Student: The target is tetratricopeptide repeat protein 28 from Osteoglossocephalai, possibly just one domain: MKLDKSPFVVVSVIGQELLTASHQGASVVVLEAALKIGTCSLKLRGSVFSALSSAYWSLGNTEKSISYMQQDLEVAKTLGEQELDTCE

The starting binder is a nanobody, numbered sequentially rather than by an antibody scheme: QVQLQESGGGLVQAGGSLRLSCTTSGLTPLLNVVSWFRQAPGEEREFVGAIRIIGGSTDYADSVKGRFTISRDNAKNTFYLQMNSLKTEDTAVYYCAASLSFSLSRRGSPDYWGQGTQVTVSS

Folding the sequences together gives this model.
């Protein structure tokens, strides 16, 4: 995967760095902001869903953690059917 | 550049134990999962287990549950697969892999692969 400078990628990297630094509350705010910015890449959207699932699990919000895990699953199913990430 | 290198494979008797290592470098912040797969001759590559990079939660294929354990050494950027109570059907080339998402890993579509290490379990 190649990192570019799109607003989605920049914000997503910041959110995931916050998660790595154990700032889970700030991380979910930033990662959810990345989702509002949006991306045409299903793989990148899936990465953010996986990170949000982990972040909410750490925060004790199992309901949101499961919801994002389900969205991660739906992205993976779609990629399996299309075999093509749409940003290509 | 993301690089994954497996080591620790070899020959072991049934009932024995072996620990594989996956040394990582260049992991990007968007990668969320490290996983292990295996492939026996003439078979498709199959999921063995995975660990989330953040939080460390694990998931395993039913065929290895209770016998295999995935762990991480943060100081060495290394992930381990501890294999206990080995059976001859565990014979395969074992791969570590890194994925953008947990579900991509679970469905057999990780983004980066190691070169593999052979594990042979003799009866």
């Amino acid at each position: 995967m190649k990192l570019d400078k799109s607003p989605f990628v920049v914000v997503s990297v910041i959110g995931q760095e916050l998660l790595t630094a154990s700032h889970q509350g700030a991380s979910v705010v930033v990662l959810e902001a990345a989702l509002k910015i949006g991306t045409c890449s299903l793989k990148l959207r899936g990465s953010v869903f996986s990170a949000l699932s982990s972040a909410y699990w750490s925060l004790g919000n199992t309901e949101k953690s499961i919801s994002y895990m389900q969205q991660d699953l739906e992205v993976a199913k779609t990629l399996g059917e299309q075999e093509l990430d749409t940003c290509e | 550049q993301v690089q994954l290198q497996e080591s620790g494979g070899g020959l072991v008797q049934a009932g024995g134990s072996l620990r594989l290592s996956c040394t990582t470098s260049g992991l990007t912040p968007l990668l969320n999962v490290v996983s292990w797969f295996r492939q026996a001759p003439g078979e498709e590559r199959e999921f063995v287990g995975a660990i989330r990079i953040i939080g460390g939660s694990t998931d395993y294929a039913d065929s290895v549950k209770g016998r295999f354990t995935i762990s991480r050494d943060n100081a060495k950027n290394t992930f381990y697969l501890q294999m206990n109570s080995l059976k001859t059907e565990d014979t395969a080339v074992y791969y570590c892999a890194a994925s953008l998402s947990f579900s991509l890993s679970r469905r057999g579509s990780p983004d980066y692969w190691g070169q593999g290490t052979q594990v042979t379990v003799s009866s």

Where do they meet?

Tutor: On a mostly helical surface. The binder's CDR1 lies near target Val13, Gln16 and Ser47, CDR2 near Leu19 and Ser54, and CDR3 runs from Lys43 to Asp72 and Leu79. All structures and binding changes here are predictions, not measurements. Each design is compared with the incumbent, the best so far.

Student: What does p.Leu100Arg do?

Tutor: Predicted affinity decreases sharply. Leu100, in CDR3, rests against target Met1, Lys43 and Ser47. Arginine may bring unwelcome positive charge beside that lysine, but the variant has no reliable pose to check.

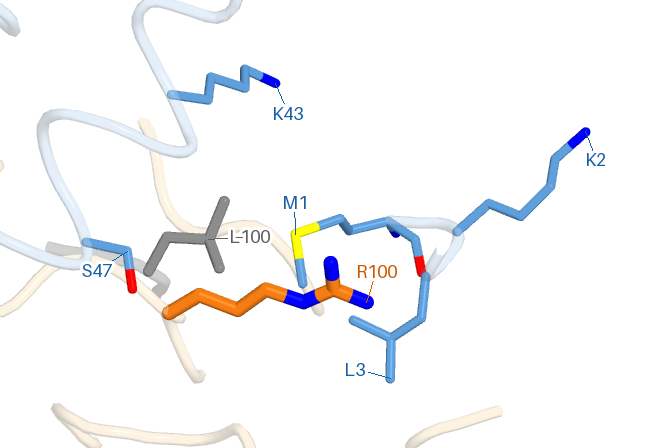
p.Leu100Arg overlaid on the incumbent's pose near target Met1, Lys43 and Ser47, with the old side chain gray, the new orange and target residues blue. Each close-up shows one of several predicted models, with close polar atoms joined by dashes; only those that persist from model to model count as bonds in the text.

Student: And p.Leu30Lys with p.Arg52Ser?

Tutor: The pair is strongly disfavored by the calculation. Leu30, in CDR1, nestles among target Leu3, Ser12, Val13 and Gln16, while Arg52, in CDR2, hydrogen-bonds to target Ser54. Burying lysine's charge could be costly, but the placement is uncertain and either substitution could be responsible.

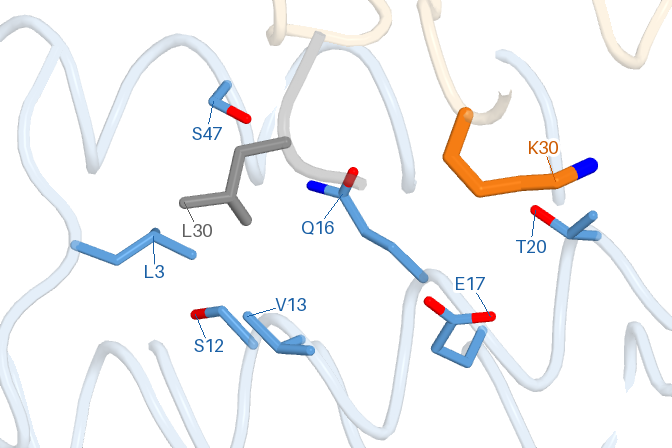
p.Leu30Lys overlaid on the incumbent's pose near target Leu3, Val13 and Gln16.

Student: What about p.Pro29His with p.Leu30Ile?

Tutor: It underperforms badly in silico, with no trustworthy pose. Binder Pro29 normally touches target Val13 and Glu17. Losing its rigid ring, or moving the neighboring leucine's branch toward the backbone, might reshape CDR1.

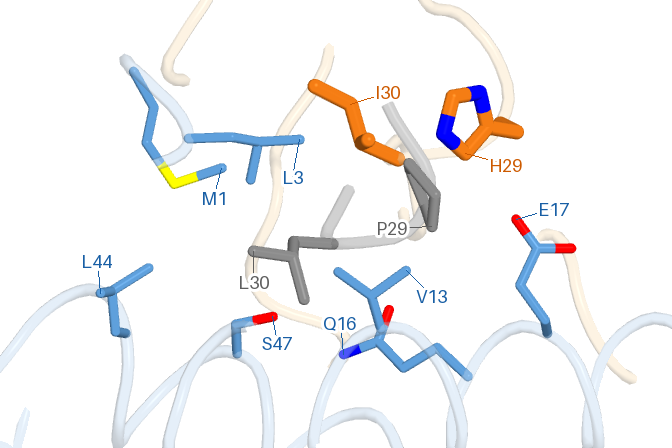
p.Pro29His and p.Leu30Ile overlaid on the incumbent's pose near target Leu3, Val13 and Glu17.

Student: How does p.Ile54Leu fare?

Tutor: It is predicted to be very damaging. Ile54, in CDR2, leans on target Leu19 and Thr20. Leucine is equally large and similarly hydrophobic, so shape may matter, though no dependable pose shows how.

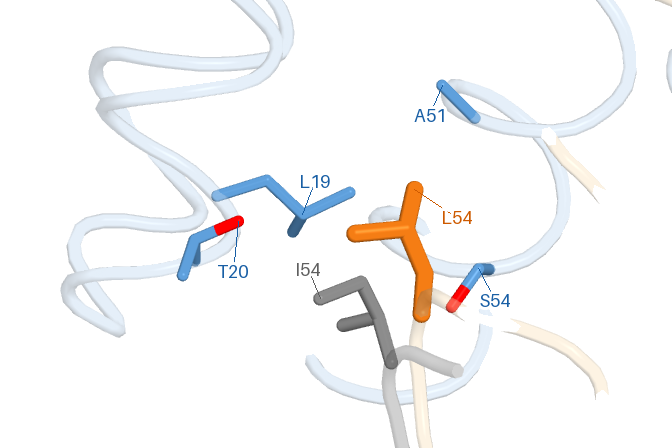
p.Ile54Leu near target Leu19 and Thr20.

Student: And p.Pro29Leu with p.Ser101Asp?

Tutor: Predicted affinity falls steeply, and the binder cannot be placed with confidence. Ser101, in CDR3, sits against target Gly46 and hydrogen-bonds to Asp72. An aspartate there could repel Asp72, although losing the binder's proline may also contribute.

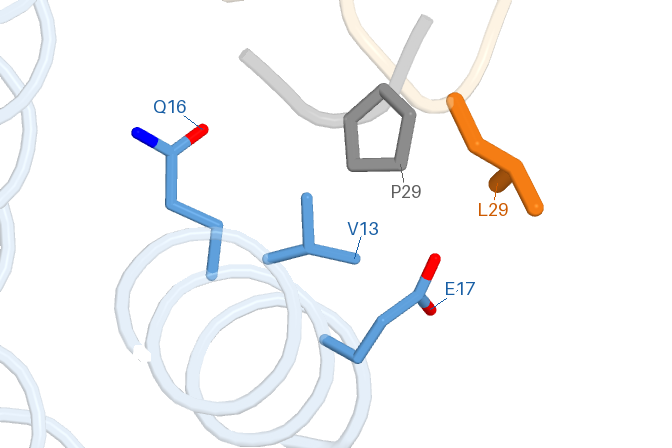
p.Pro29Leu overlaid on the incumbent's pose near target Val13, Gln16 and Glu17.

Student: What happens with p.Leu30Tyr?

Tutor: It underperforms in silico. The tyrosine reaches target Val9 and Leu44 and hydrogen-bonds to Ser12, but gives up leucine's packing and backbone hydrogen bond with Gln16. Binder Pro29, Leu100 and Ser101 also lose contacts, suggesting that the larger ring shifts the fit.

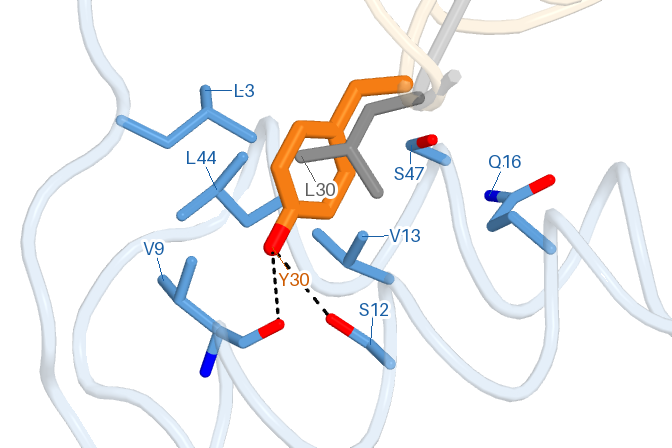
p.Leu30Tyr among target Val9, Ser12, Gln16 and Leu44.

Student: And p.Phe102Gly?

Tutor: It is predicted to be harmful. This CDR3 position keeps its backbone hydrogen bonds to target Ser50 and Asp72, but the ring's contact with Met69 disappears, as does binder Arg52's bond to target Ser54. Glycine's flexibility may also loosen the loop.

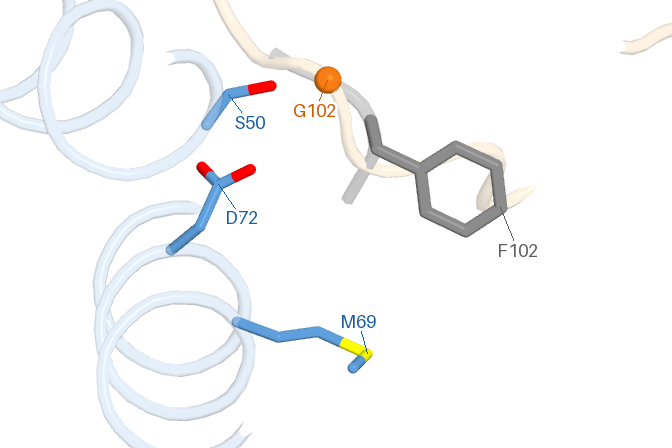
p.Phe102Gly near target Ser50, Met69 and Asp72.

Student: What of p.Leu30Ser with p.Asn32Gln?

Tutor: The calculation strongly disfavors it and yields no convincing pose. Serine removes most of Leu30's hydrophobic surface, and glutamine lengthens a CDR1 side chain that hydrogen-bonds to target Ser47. Either could spoil the fit.

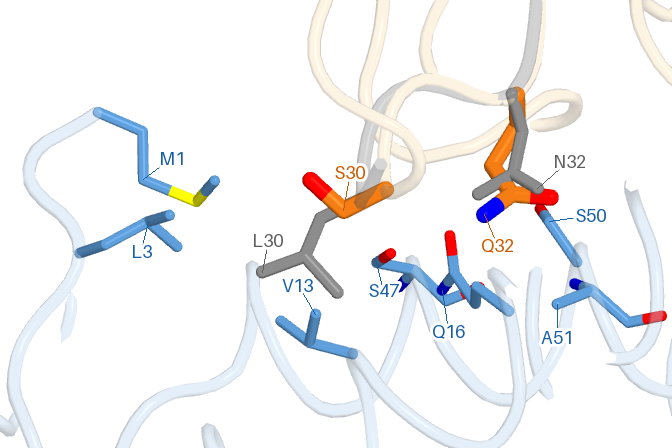
p.Leu30Ser and p.Asn32Gln overlaid on the incumbent's pose near target Val13, Ser47 and Ser50.

Student: And p.Ile54Leu with p.Arg107Pro?

Tutor: This underperforms by a wide margin in silico. The leucine contacts target Leu19 and Ser54 but not Thr20. In CDR3, proline abandons Arg107's packing against target Ala76 and Lys77. Since p.Ile54Leu is already heavily disfavored alone, proline's share is unclear.

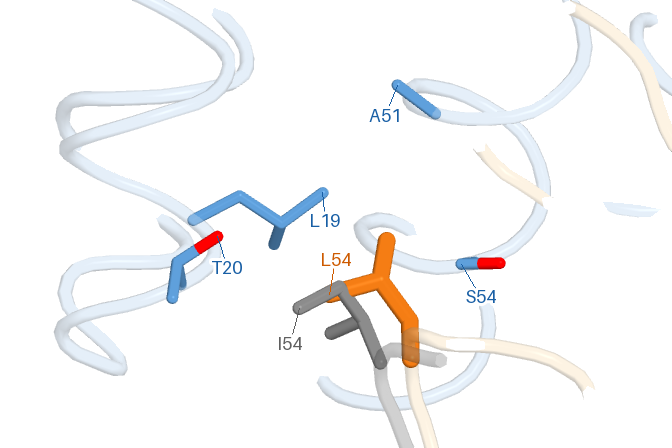
p.Ile54Leu near target Leu19, Thr20 and Ser54.

Student: How about p.Arg52Gln with p.Arg107Trp?

Tutor: Predicted affinity decreases. Glutamine only grazes target Ser54 and Met69, without arginine's hydrogen bond, and tryptophan lies on target Leu73 instead of Ala76 and Lys77. Their effects cannot be separated.

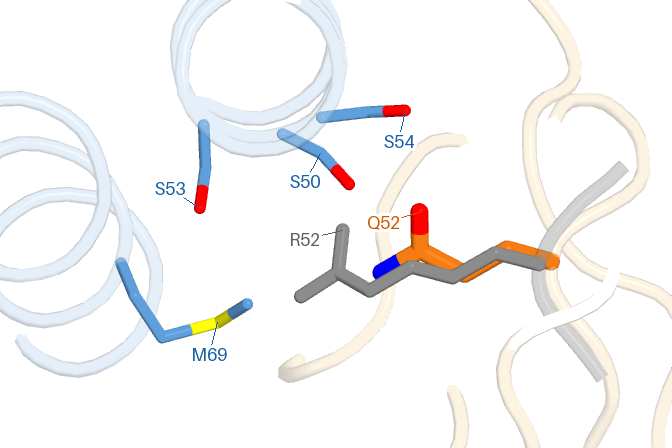
p.Arg52Gln near target Ser54 and Met69.

Student: What does p.Tyr112Ser do?

Tutor: It is disfavored by the calculation. Tyr112, in CDR3, hydrogen-bonds to the backbone of target Met1, whereas serine, probably too short, makes no lasting contact. Binder Leu30 and Ile54 also lose some packing.

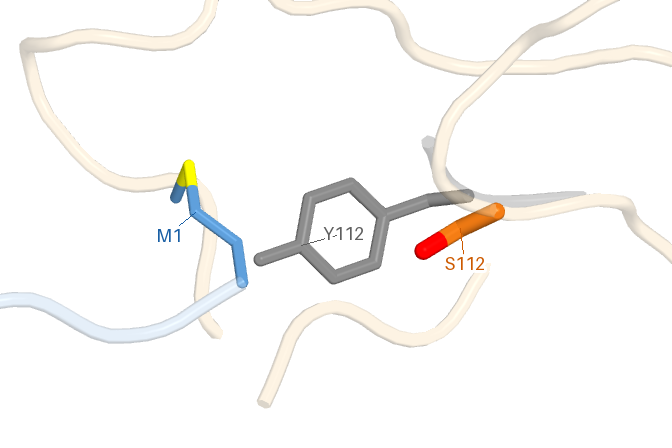
p.Tyr112Ser near target Met1.

Student: And p.Ser103Leu with p.Tyr112Gly?

Tutor: Together they are predicted to be highly damaging, and the pose is unresolved. Ser103, in CDR3, fits against target Asp72 and Leu73, where leucine may be too bulky. Glycine also removes the tyrosine that reaches target Met1.

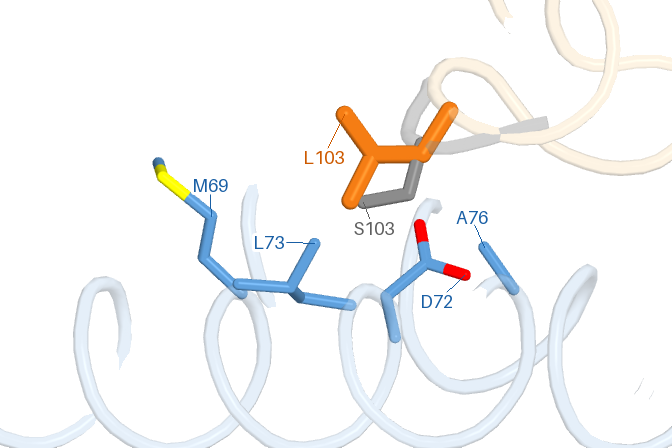
p.Ser103Leu near target Asp72 and Leu73.

Student: What about p.Ile54Ser with p.Ser103Ala?

Tutor: This design outperforms the start in silico and becomes the incumbent. Binder Ser54 keeps contact with target Leu19 but releases Thr20. Ala103 retains the packing on target Asp72 and Leu73 and the backbone bond to Asp72, losing the hydrogen bond to Leu73's backbone. Those losses don't explain the gain, and neither substitution is isolated.

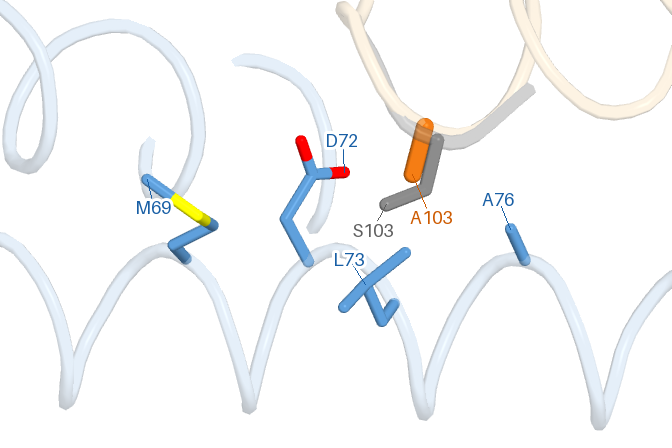
p.Ser103Ala near target Asp72 and Leu73.

Student: From there, p.Ser54Ile with p.Leu100Phe?

Tutor: The pair is predicted to be tolerated, with little change, so the incumbent stays. The restored isoleucine touches target Gln16 and Leu19. Phe100 trades target Met1 for Leu44 and adds a backbone hydrogen bond to Ser47. The substitutions could be neutral or could offset each other.

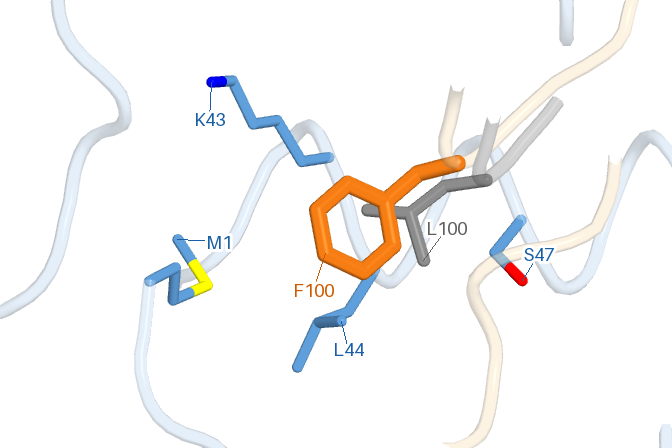
p.Leu100Phe near target Lys43, Leu44 and Ser47.

Student: And p.Leu100Phe with p.Ser109Leu?

Tutor: Predicted affinity increases, and both carry forward. Phe100 again lies against target Lys43, Leu44 and Ser47, with the backbone bond. In CDR3, Leu109 brushes target Ala76 and Gly80, where serine had no stable contact. Added hydrophobic coverage is a plausible reason, but neither substitution earns the credit alone.

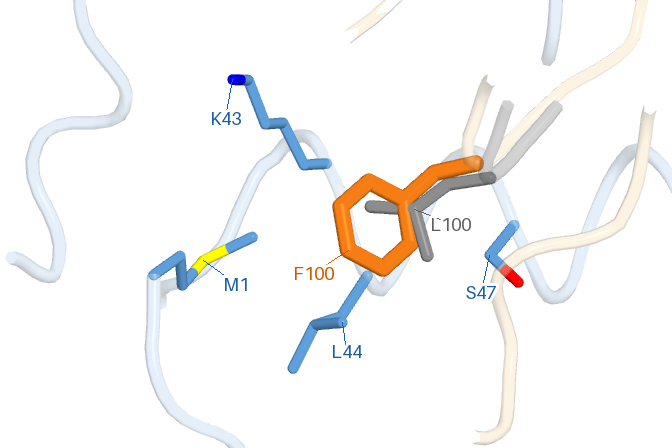
p.Leu100Phe against target Lys43, Leu44 and Ser47.

Student: What happens with p.Asp111Leu?

Tutor: It is predicted to be severely harmful, leaving no credible pose. Asp111, in CDR3, forms a salt bridge with target Lys43. Leucine cannot pair with that charge, which probably explains the drop.

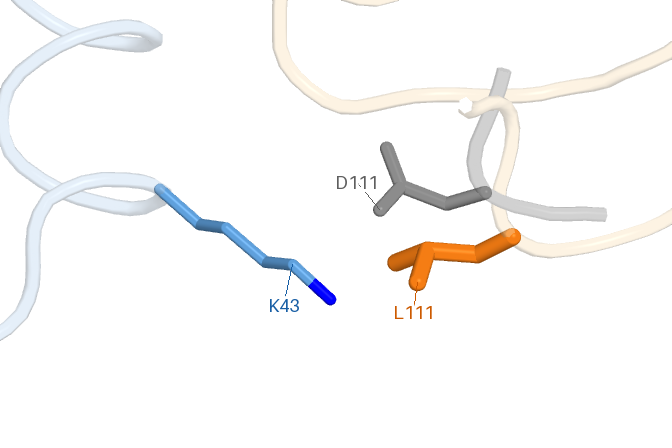
p.Asp111Leu near target Lys43.

Student: And p.Arg52Leu?

Tutor: It is strongly favored by the calculation and becomes the incumbent. Arg52 by now hydrogen-bonds to target Ser50 and rests on target Ser54; leucine only skims those residues, Leu19 and Ala51. Binder Ser54 gains contact with target Gln16, while binder Asn32 loses its bonds to Ser47. The contacts hardly explain so large a gain. Perhaps a nonpolar side chain is cheaper to shield from water here than arginine or glutamine.

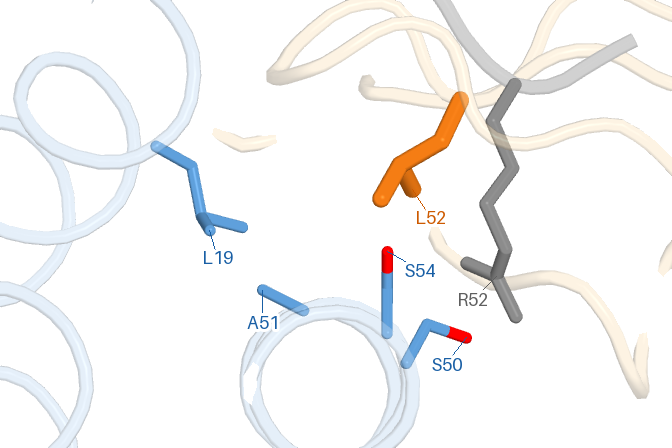
p.Arg52Leu near target Leu19, Ser50, Ala51 and Ser54.

Student: Which design is best overall?

Tutor: That one, carrying p.Arg52Leu, p.Ile54Ser, p.Leu100Phe, p.Ser103Ala and p.Ser109Leu. It far outperforms the start in silico, with a confidently modelled interface: QVQLQESGGGLVQAGGSLRLSCTTSGLTPLLNVVSWFRQAPGEEREFVGAILISGGSTDYADSVKGRFTISRDNAKNTFYLQMNSLKTEDTAVYYCAASFSFALSRRGLPDYWGQGTQVTVSS

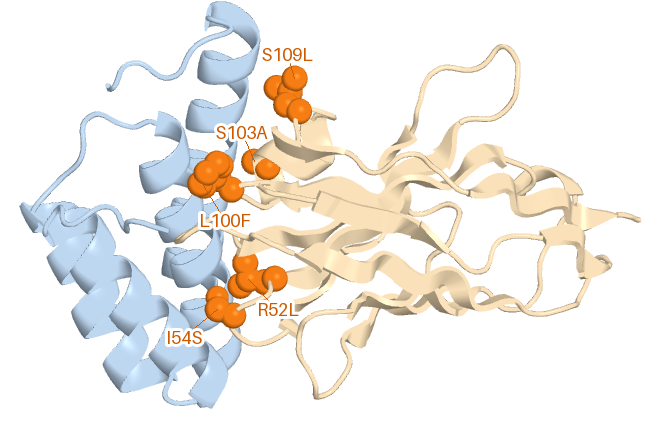
The final complex, with the target pale blue, the binder pale orange and side chains that differ from the start as orange spheres.

Student: So what does this target want from a binder?

Tutor: The predictions favor leucine at binder position 30, against target Val9, Val13 and Leu44, and leucine or phenylalanine at 100, beside Lys43 and Ser47. They favor Asp111 opposite target Lys43, with Phe102 and Tyr112 retained. Small residues at 101 and 103 appear to suit the approach to target Asp72, while binder Leu104 and Arg107 cover the helix around Ala76. In CDR2, they favor leucine at 52 and accept serine or isoleucine at 54.

They disfavor arginine at 100, tyrosine at 30, leucine at 54 or 111, glycine at 102 and serine at 112. Replacing Pro29, or putting an acid at 101 or bulk at 103, also looks risky, though that evidence comes only from paired substitutions.